# Antibody side-chain changes at a CENP-V/GFA domain interface

A loop proline stood out in the site on the target, a bacterial CENP-V/GFA domain-containing protein: the heavy chain of the starting antibody Fv gathered around its ring. All structures and binding effects described here were computed, and none was measured experimentally.

Target sequence: MSKLTGSCLCGARRYEINGEVQGVYICHCSLCRKASGSVGNSILIVPKEHFRWIQGADHGITYELRPTYTITRCKTCGTPLPAEEDAKAVYVTAGTLDVPLGFGICTHLFCASRADWDRDNIDTQFRSEL

Starting design: VH: QVQLQESGPGLVKPSETLSLTCTVSGFDVSKYNWHWVRQAPGKGLEWLGVISKRRFTYYNTPFTSRLTISVDTSKNQFSLKLSSVTAADTAVYYCARWLGREEPHWGQGTLVTVSS VL: EIVLTQSPDFQSVTPKEKVTITCRASQSIHHDLHWYQQKPDQSPKLLIKHASTLESGIPSRFSGSGSGTDFTLTINSLEAEDAATYYCQQDYTAIETFGQGTKLEIK

Modelled complex:
Amino acid sequence: MSKLTGSCLCGARRYEINGEVQGVYICHCSLCRKASGSVGNSILIVPKEHFRWIQGADHGITYELRPTYTITRCKTCGTPLPAEEDAKAVYVTAGTLDVPLGFGICTHLFCASRADWDRDNIDTQFRSEL
Amino acid sequence: QVQLQESGPGLVKPSETLSLTCTVSGFDVSKYNWHWVRQAPGKGLEWLGVISKRRFTYYNTPFTSRLTISVDTSKNQFSLKLSSVTAADTAVYYCARWLGREEPHWGQGTLVTVSS
Amino acid sequence: EIVLTQSPDFQSVTPKEKVTITCRASQSIHHDLHWYQQKPDQSPKLLIKHASTLESGIPSRFSGSGSGTDFTLTINSLEAEDAATYYCQQDYTAIETFGQGTKLEIK
């Protein structure tokens, strides 16, 4: 039985995943790029019965762009953390996991909307340190 | 199973307020986004507005001054009030639930006639 | 406000034909475009969500495509029961809109 845990940067918001998860999804749409400030939003899709808040479930601030698109962040440190609850699943920001997942990325969404700089060139450097 | 049922007066006089209630069965009204849509006889669908599960309201532009959508959690209902009605407001009114990836649910619709 | 313009407004069609209905958005709505079917005296019925995803229980002769501003609903091998009015709808913005509708009739 594998148990996954995650938290925001300051530790005020903590969660637990107990059960199977699907792989990581990365959404590259322009909203997700703006919301994350990055190449996209990295998400685990977790069945509601496998997810629970340990601490700080109500310690978020939510911006609602529209009823079907929201951004929730820790109101202390700004870490983006799970906010969307549909009928079946919680969408968990994969970068907030405290332990190894054991799976890679399974799906990239909206690839036509990737930023033009979100790619490797032949001379892209890979360094183990700064 | 989620079921939605519109209720309210079928006849409303000009200049008065049209009031409708949508009664929700099967789920907690506070957990979803709830829409009102109308259709004048022989015409297309017209989106009126939504109340989000976080209680923000968004109204179609022509209705911002006349439309109120609200939720009553104690009765598991949400409602529509449209003030200062005219004959142009005669329509079938639908309440609906839809979230992006989830199956939408629609009420059966109720005809409201605005007439003297 | 995002305006959705459907084409055609009306089409009389023969059974077994392939039918194509288009929807054009006044600005990019990515894939947040949905297709509804409405028969007389009935509530609208969702056919396609997010431009191309077939709703559960909808026959496979229906398909959707497109992204950004140009979207298409296709009915491969039209059946008599498909006579209805079809609407596109967007929820990309908080203020949602429907297209004006496309009425299909059987010849």

Numbering is sequential along each chain. Antibody residues carry H: (heavy) or L: (light), and target residues have no prefix.

Initially, H:Asn33, H:Val50, H:Ser52 and H:Tyr58 surrounded that proline, Pro67, and the last two also hydrogen-bonded to Glu64. The light chain met Arg66 and Phe110. Each variant was compared with the working design, the best up to that point.

## 1. H:N33W

The prediction for H:N33W was weaker binding, and the change was dropped. In CDR-H1, H:Asn33 had rested against Pro67 and hydrogen-bonded to its backbone. The tryptophan variant could not be placed reliably, so crowding by the much larger ring was only a possible explanation.

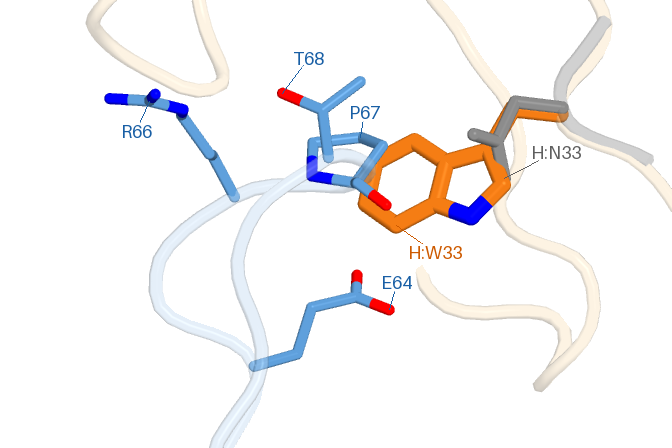
H:N33W overlaid on the earlier design's pose near Glu64, Arg66 and Pro67, with the old side chain gray, the new one orange and target residues blue. In every panel, a dashed line is a polar contact in that particular model; the discussion ignores those that don't recur across predictions.

## 2. H:Y58P

Predicted affinity declined with H:Y58P, so tyrosine stayed. This CDR-H2 residue had lain against Glu64 and Pro67 and hydrogen-bonded to the glutamate. No dependable pose emerged for the variant, but proline lacks both the aromatic ring and the hydroxyl and probably could replace neither interaction.

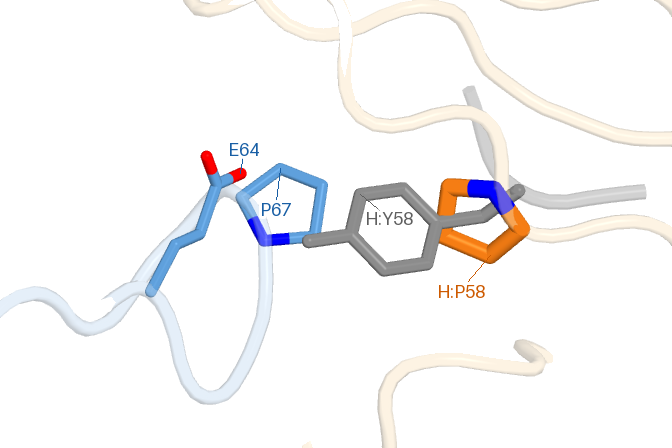
H:Y58P beside target Glu64 and Pro67.

## 3. L:H30D

L:H30D was computed to enhance affinity and entered the working design. In CDR-L1, L:His30 had only grazed Cys29 and Ser30. Aspartate settled against the helical Ser30 and hydrogen-bonded to its backbone and side chain, suggesting that a compact acceptor suited these donors. L:Tyr92 also gained a hydrogen bond to Ser30 and contact with Leu31.

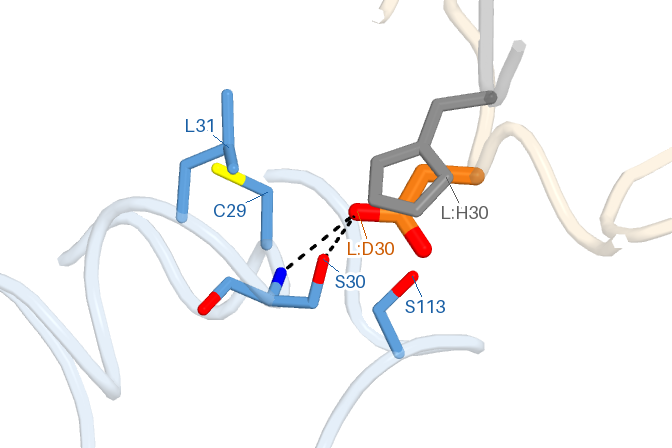
L:H30D with target Cys29, Ser30, Leu31 and Ser113.

## 4. H:S52D

The H:S52D variant was predicted to perform far worse than the working design and was discarded. H:Ser52, in CDR-H2, had touched Pro67 and hydrogen-bonded to Glu64. The variant's pose was uncertain, although exchanging a hydroxyl for a carboxylate beside a glutamate would plausibly cause repulsion.

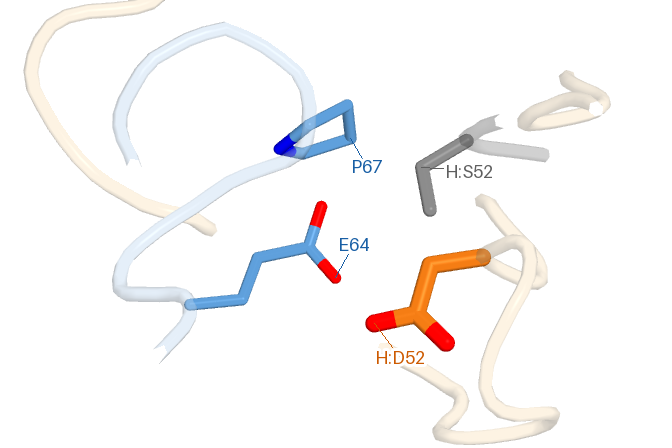
H:S52D near target Glu64 and Pro67.

## 5. L:H31E

Modelled engagement with the target intensified with L:H31E, which was carried forward. L:His31 of CDR-L1 had contacted only Phe110. Glutamate preserved that contact, reached Ala112 and hydrogen-bonded to the backbone and side chain of Ser113. Its methylenes apparently lay along this target loop while its carboxylate found polar partners.

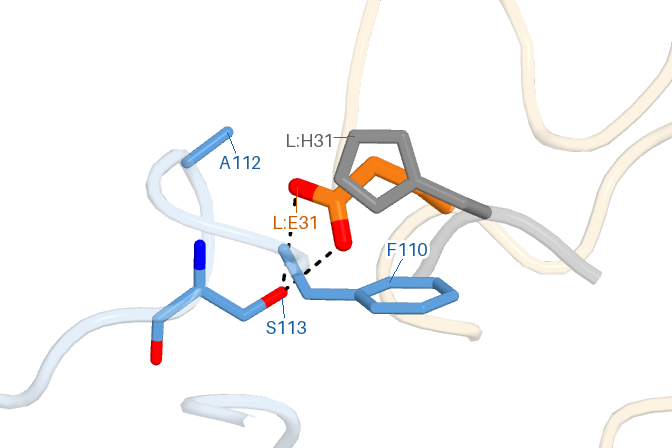
L:H31E alongside target Phe110, Ala112 and Ser113.

## 6. L:D32Y

L:D32Y appeared to help predicted binding and joined the working design. L:Asp32, also in CDR-L1, had formed a salt bridge with Arg66. Tyrosine gave this up and nestled among Cys29, Leu31, Arg66 and Phe110, so broad packing seemed to outweigh the charge pair. Nearby, L:Asp30 gained contact with Cys29, and L:Glu31 a hydrogen bond to the Ala112 backbone.

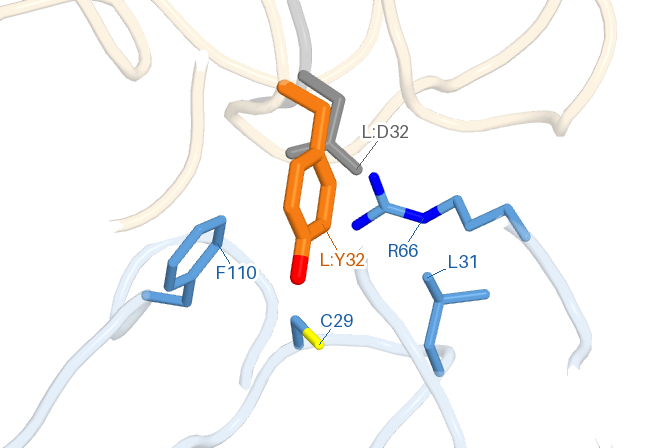
L:D32Y among target Cys29, Leu31, Arg66 and Phe110.

## 7. L:E31R

For L:E31R, computed binding was sharply down, and glutamate was retained. Arginine still touched Phe110 but lost the packing against Ala112 and the hydrogen bonds to its backbone and to Ser113. L:Asp30 also lost packing against Ser30 and Ser113. This loop probably called for a hydrogen-bond acceptor, a role the arginine side chain cannot fill.

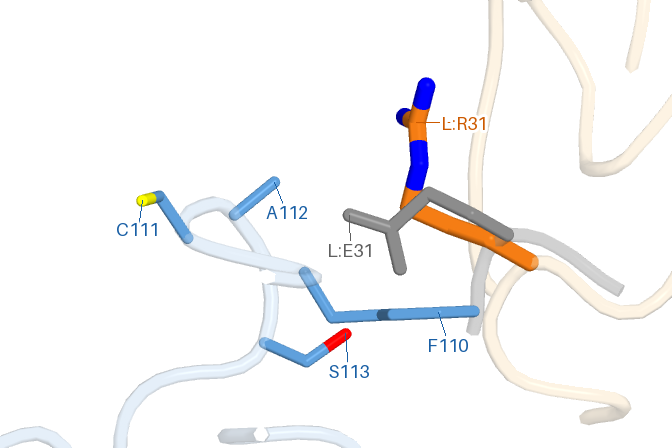
L:E31R with target Phe110, Cys111, Ala112 and Ser113.

## 8. H:R101D

Predicted affinity with H:R101D showed no real departure from the working design, which stood. In CDR-H3, H:Arg101 had formed a salt bridge with Asp86 and leaned on Tyr91, whereas aspartate merely brushed Glu85 and Asp86. The contacts did not explain why reversing the charge cost so little.

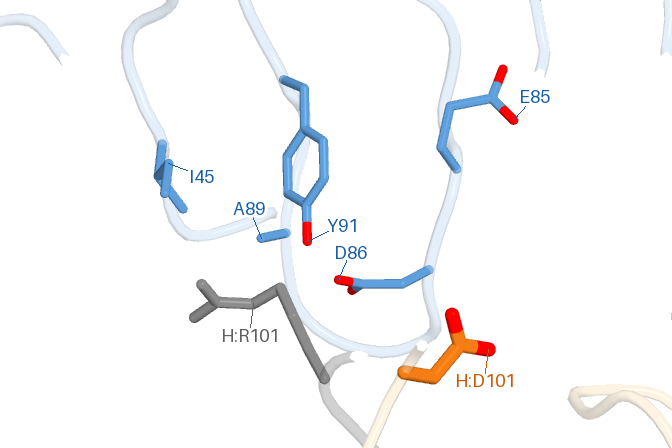
H:R101D near target Glu85, Asp86 and Tyr91.

## 9. H:S52E

The computation classed H:S52E as strongly affinity-reducing, and it was rejected. Serine had bonded to Glu64 and touched Pro67, while the glutamate variant yielded no trustworthy pose. As with aspartate, a negative charge near Glu64 was a likely cause, here perhaps compounded by bulk.

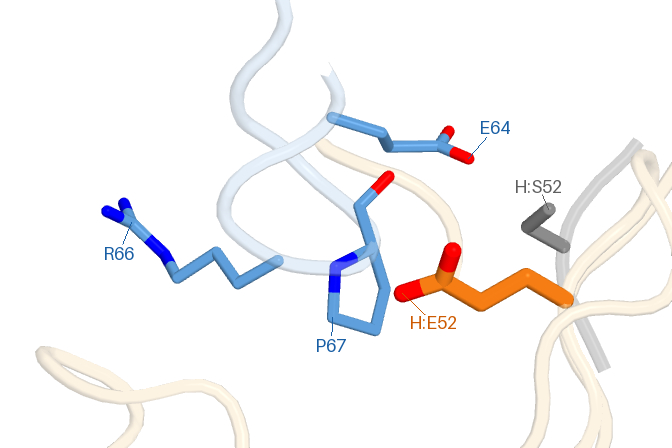
H:S52E with target Glu64, Arg66 and Pro67.

## 10. L:Y32T

The L:Y32T variant bound worse than the working design in the prediction, so tyrosine remained. Threonine scarcely reached Arg66 and lost Cys29, Leu31 and Phe110, presumably because it was too short to span them. L:Glu31 gained a hydrogen bond to the Ser113 backbone, while H:Lys53 lost one to the Glu84 backbone.

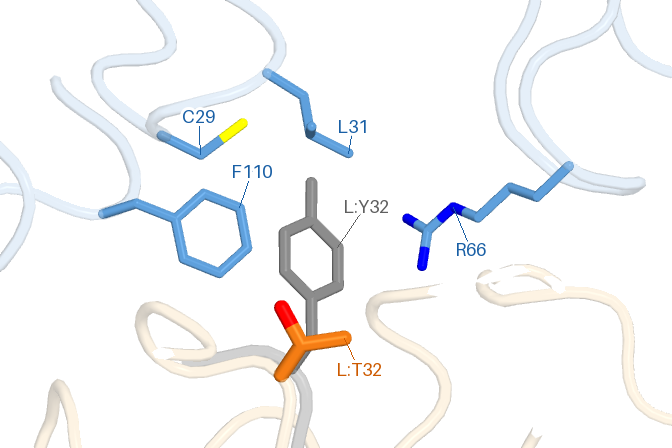
L:Y32T near target Cys29, Leu31, Arg66 and Phe110.

## 11. H:S52D

Expected engagement faded when H:S52D was tried on the updated working design, and serine was kept. This time the aspartate could be placed: it still touched Pro67, but serine's hydrogen bond to Glu64 gave way to a close approach of like charges, supporting the repulsion inferred earlier. H:Arg54 also lost contact with Thr70.

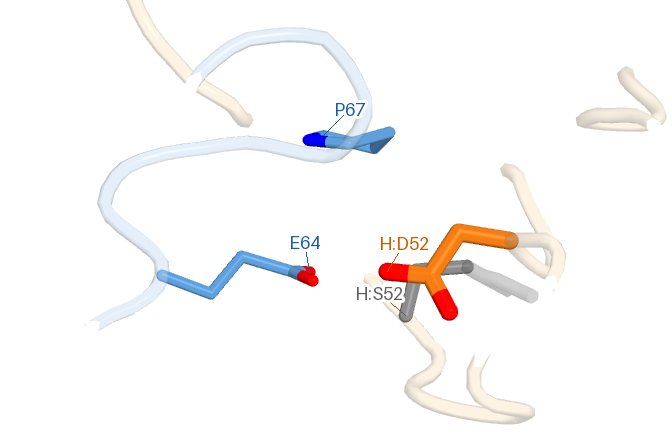
H:S52D beside target Glu64 and Pro67.

## 12. H:N33H

H:N33H seemed neutral for predicted binding and was not adopted. Histidine reproduced both the packing of asparagine against Pro67 and its hydrogen bond to that backbone, suggesting that another modestly sized donor could serve. Contacts of H:Arg54 with Thr70 and L:Tyr32 with Arg66 disappeared without evident cost.

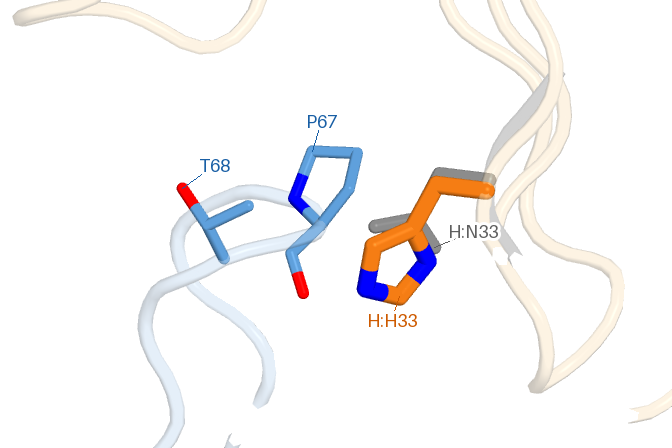
H:N33H with target Pro67 and Thr68.

## 13. H:F56K

Computed binding was essentially flat for H:F56K, and phenylalanine stayed. Both side chains lay against Glu64 from CDR-H2, and lysine added a hydrogen bond to its backbone. H:Lys53 switched its bond from the backbone of Glu84 to that of Glu85, and H:Arg54 left Thr70. An aromatic ring appeared unnecessary here.

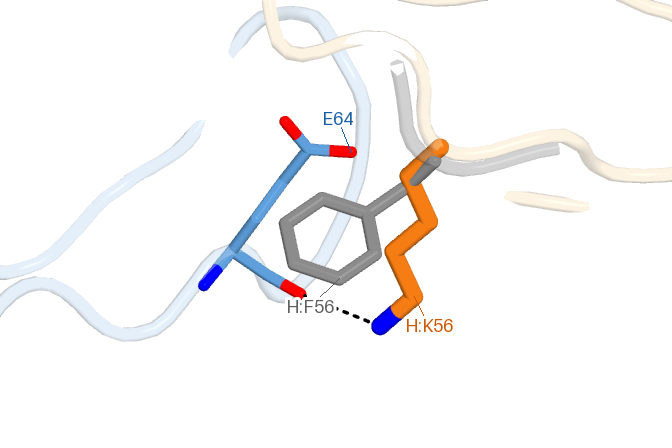
H:F56K next to target Glu64.

## 14. H:R101T

With H:R101T, modelled affinity hardly departed from that of the working design, which was retained. Threonine touched and hydrogen-bonded to Asp86, replacing arginine's salt bridge and Tyr91 contact, while H:Lys53 lost its bond to Glu84. Because aspartate had fared similarly with little contact, the new bond need not have been compensating.

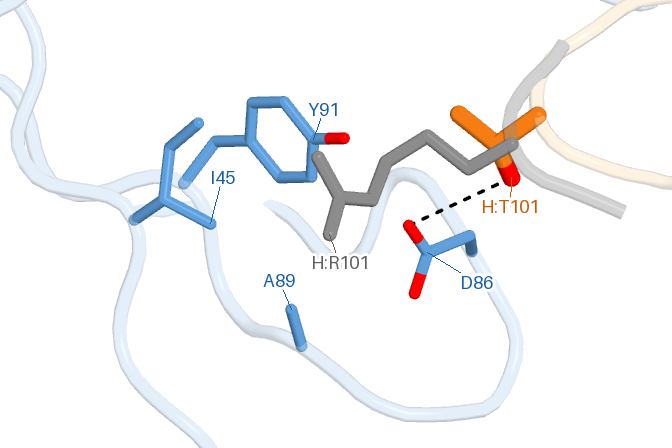
H:R101T among target Ile45, Asp86, Ala89 and Tyr91.

## 15. H:R101Q

H:R101Q was predicted to be affinity-neutral and was set aside. Glutamine exchanged the Asp86 and Tyr91 contacts for a hydrogen bond to the Glu85 backbone. H:Lys53 lost its bond to Glu84, and H:Arg54 its contact with Thr70. Similar results for basic, acidic and neutral residues implied that this position contributed little on balance.

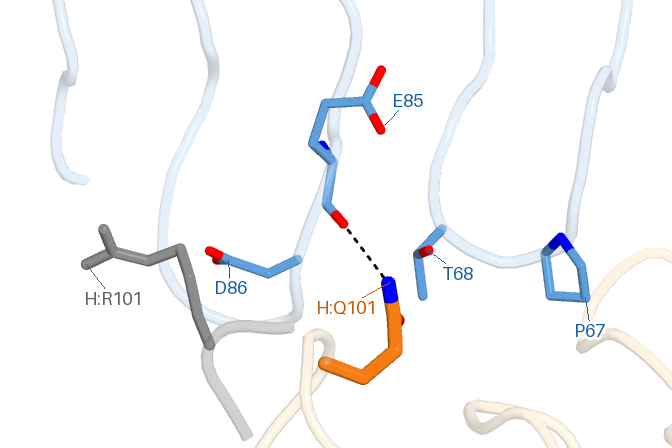
H:R101Q near target Pro67, Thr68, Glu85 and Asp86, with the old binder overlaid on the new pose.

## 16. H:N33W

Tried again, H:N33W performed far worse than the working design in the computation and was discarded. Tryptophan contacted Glu64, Arg66 and Pro67 but lacked asparagine's hydrogen bond to the Pro67 backbone. H:Ser52 lost contact with Pro67, and H:Arg54 moved from Thr70 to Thr62. The bulky ring probably disturbed the fit around the proline.

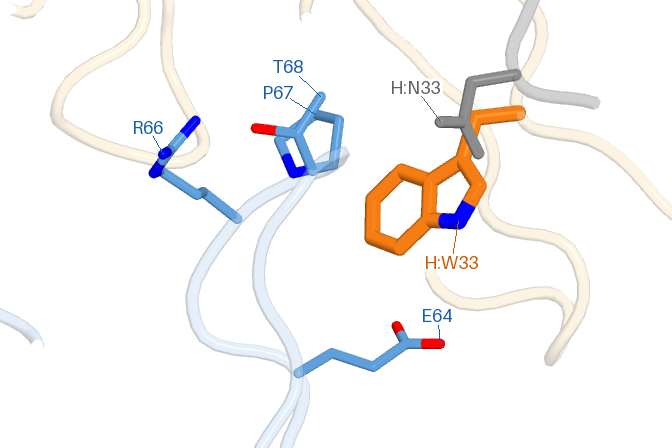
H:N33W with target Glu64, Arg66, Pro67 and Thr68.

## 17. L:Y92F

Predicted engagement remained about steady with L:Y92F, which was not carried forward. In CDR-L3, phenylalanine kept tyrosine's contact with Leu31, lost the hydrogen bond to Ser30 and bonded to Arg66 through its own backbone. H:Lys53 lost its bond to Glu84. The tyrosine hydroxyl therefore seemed dispensable.

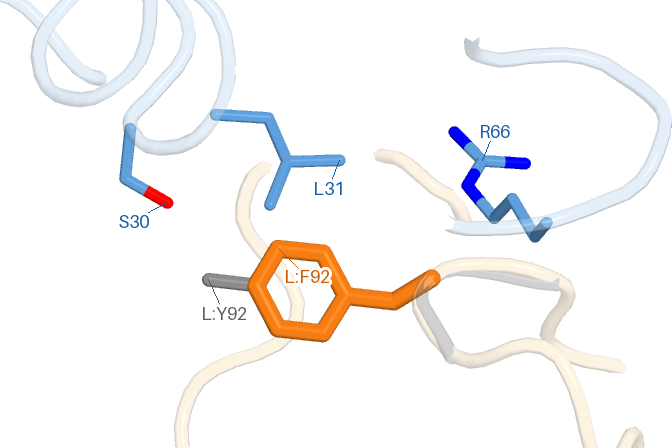
L:Y92F beside target Ser30, Leu31 and Arg66.

## Final design and target preferences

The best design was design 6, L:H30D + L:H31E + L:D32Y. It was predicted to bind far better than the start, and its interface was modelled with confidence.

Final design: VH: QVQLQESGPGLVKPSETLSLTCTVSGFDVSKYNWHWVRQAPGKGLEWLGVISKRRFTYYNTPFTSRLTISVDTSKNQFSLKLSSVTAADTAVYYCARWLGREEPHWGQGTLVTVSS VL: EIVLTQSPDFQSVTPKEKVTITCRASQSIDEYLHWYQQKPDQSPKLLIKHASTLESGIPSRFSGSGSGTDFTLTINSLEAEDAATYYCQQDYTAIETFGQGTKLEIK

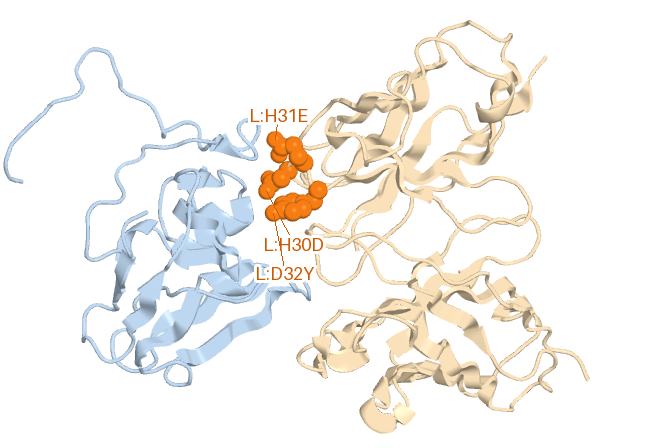
The whole final complex, with the target pale blue, the binder pale orange and the side chains of L:H30D + L:H31E + L:D32Y as orange spheres.

In the light chain, the predictions favored hydrogen-bond acceptors followed by an aromatic ring: L:Asp30 facing Ser30 and Ser113, L:Glu31 along Ala112 and Ser113, and L:Tyr32 spanning Cys29, Leu31, Arg66 and Phe110. Arg66 still had a salt-bridge partner in L:Asp91, which was never varied. Either tyrosine or phenylalanine served at L:92 against Leu31.

In the heavy chain, they favored a close polar fit around Glu64 and Pro67: asparagine or histidine at H:33, the small hydroxyl of H:Ser52, and H:Tyr58, although that tyrosine was compared only with proline. H:56 and H:101 tolerated every replacement tried without a predicted gain.

The changes to avoid, according to the predictions, were an acid at H:52, tryptophan at H:33, proline at H:58, arginine at L:31 and a short side chain in place of the ring at L:32.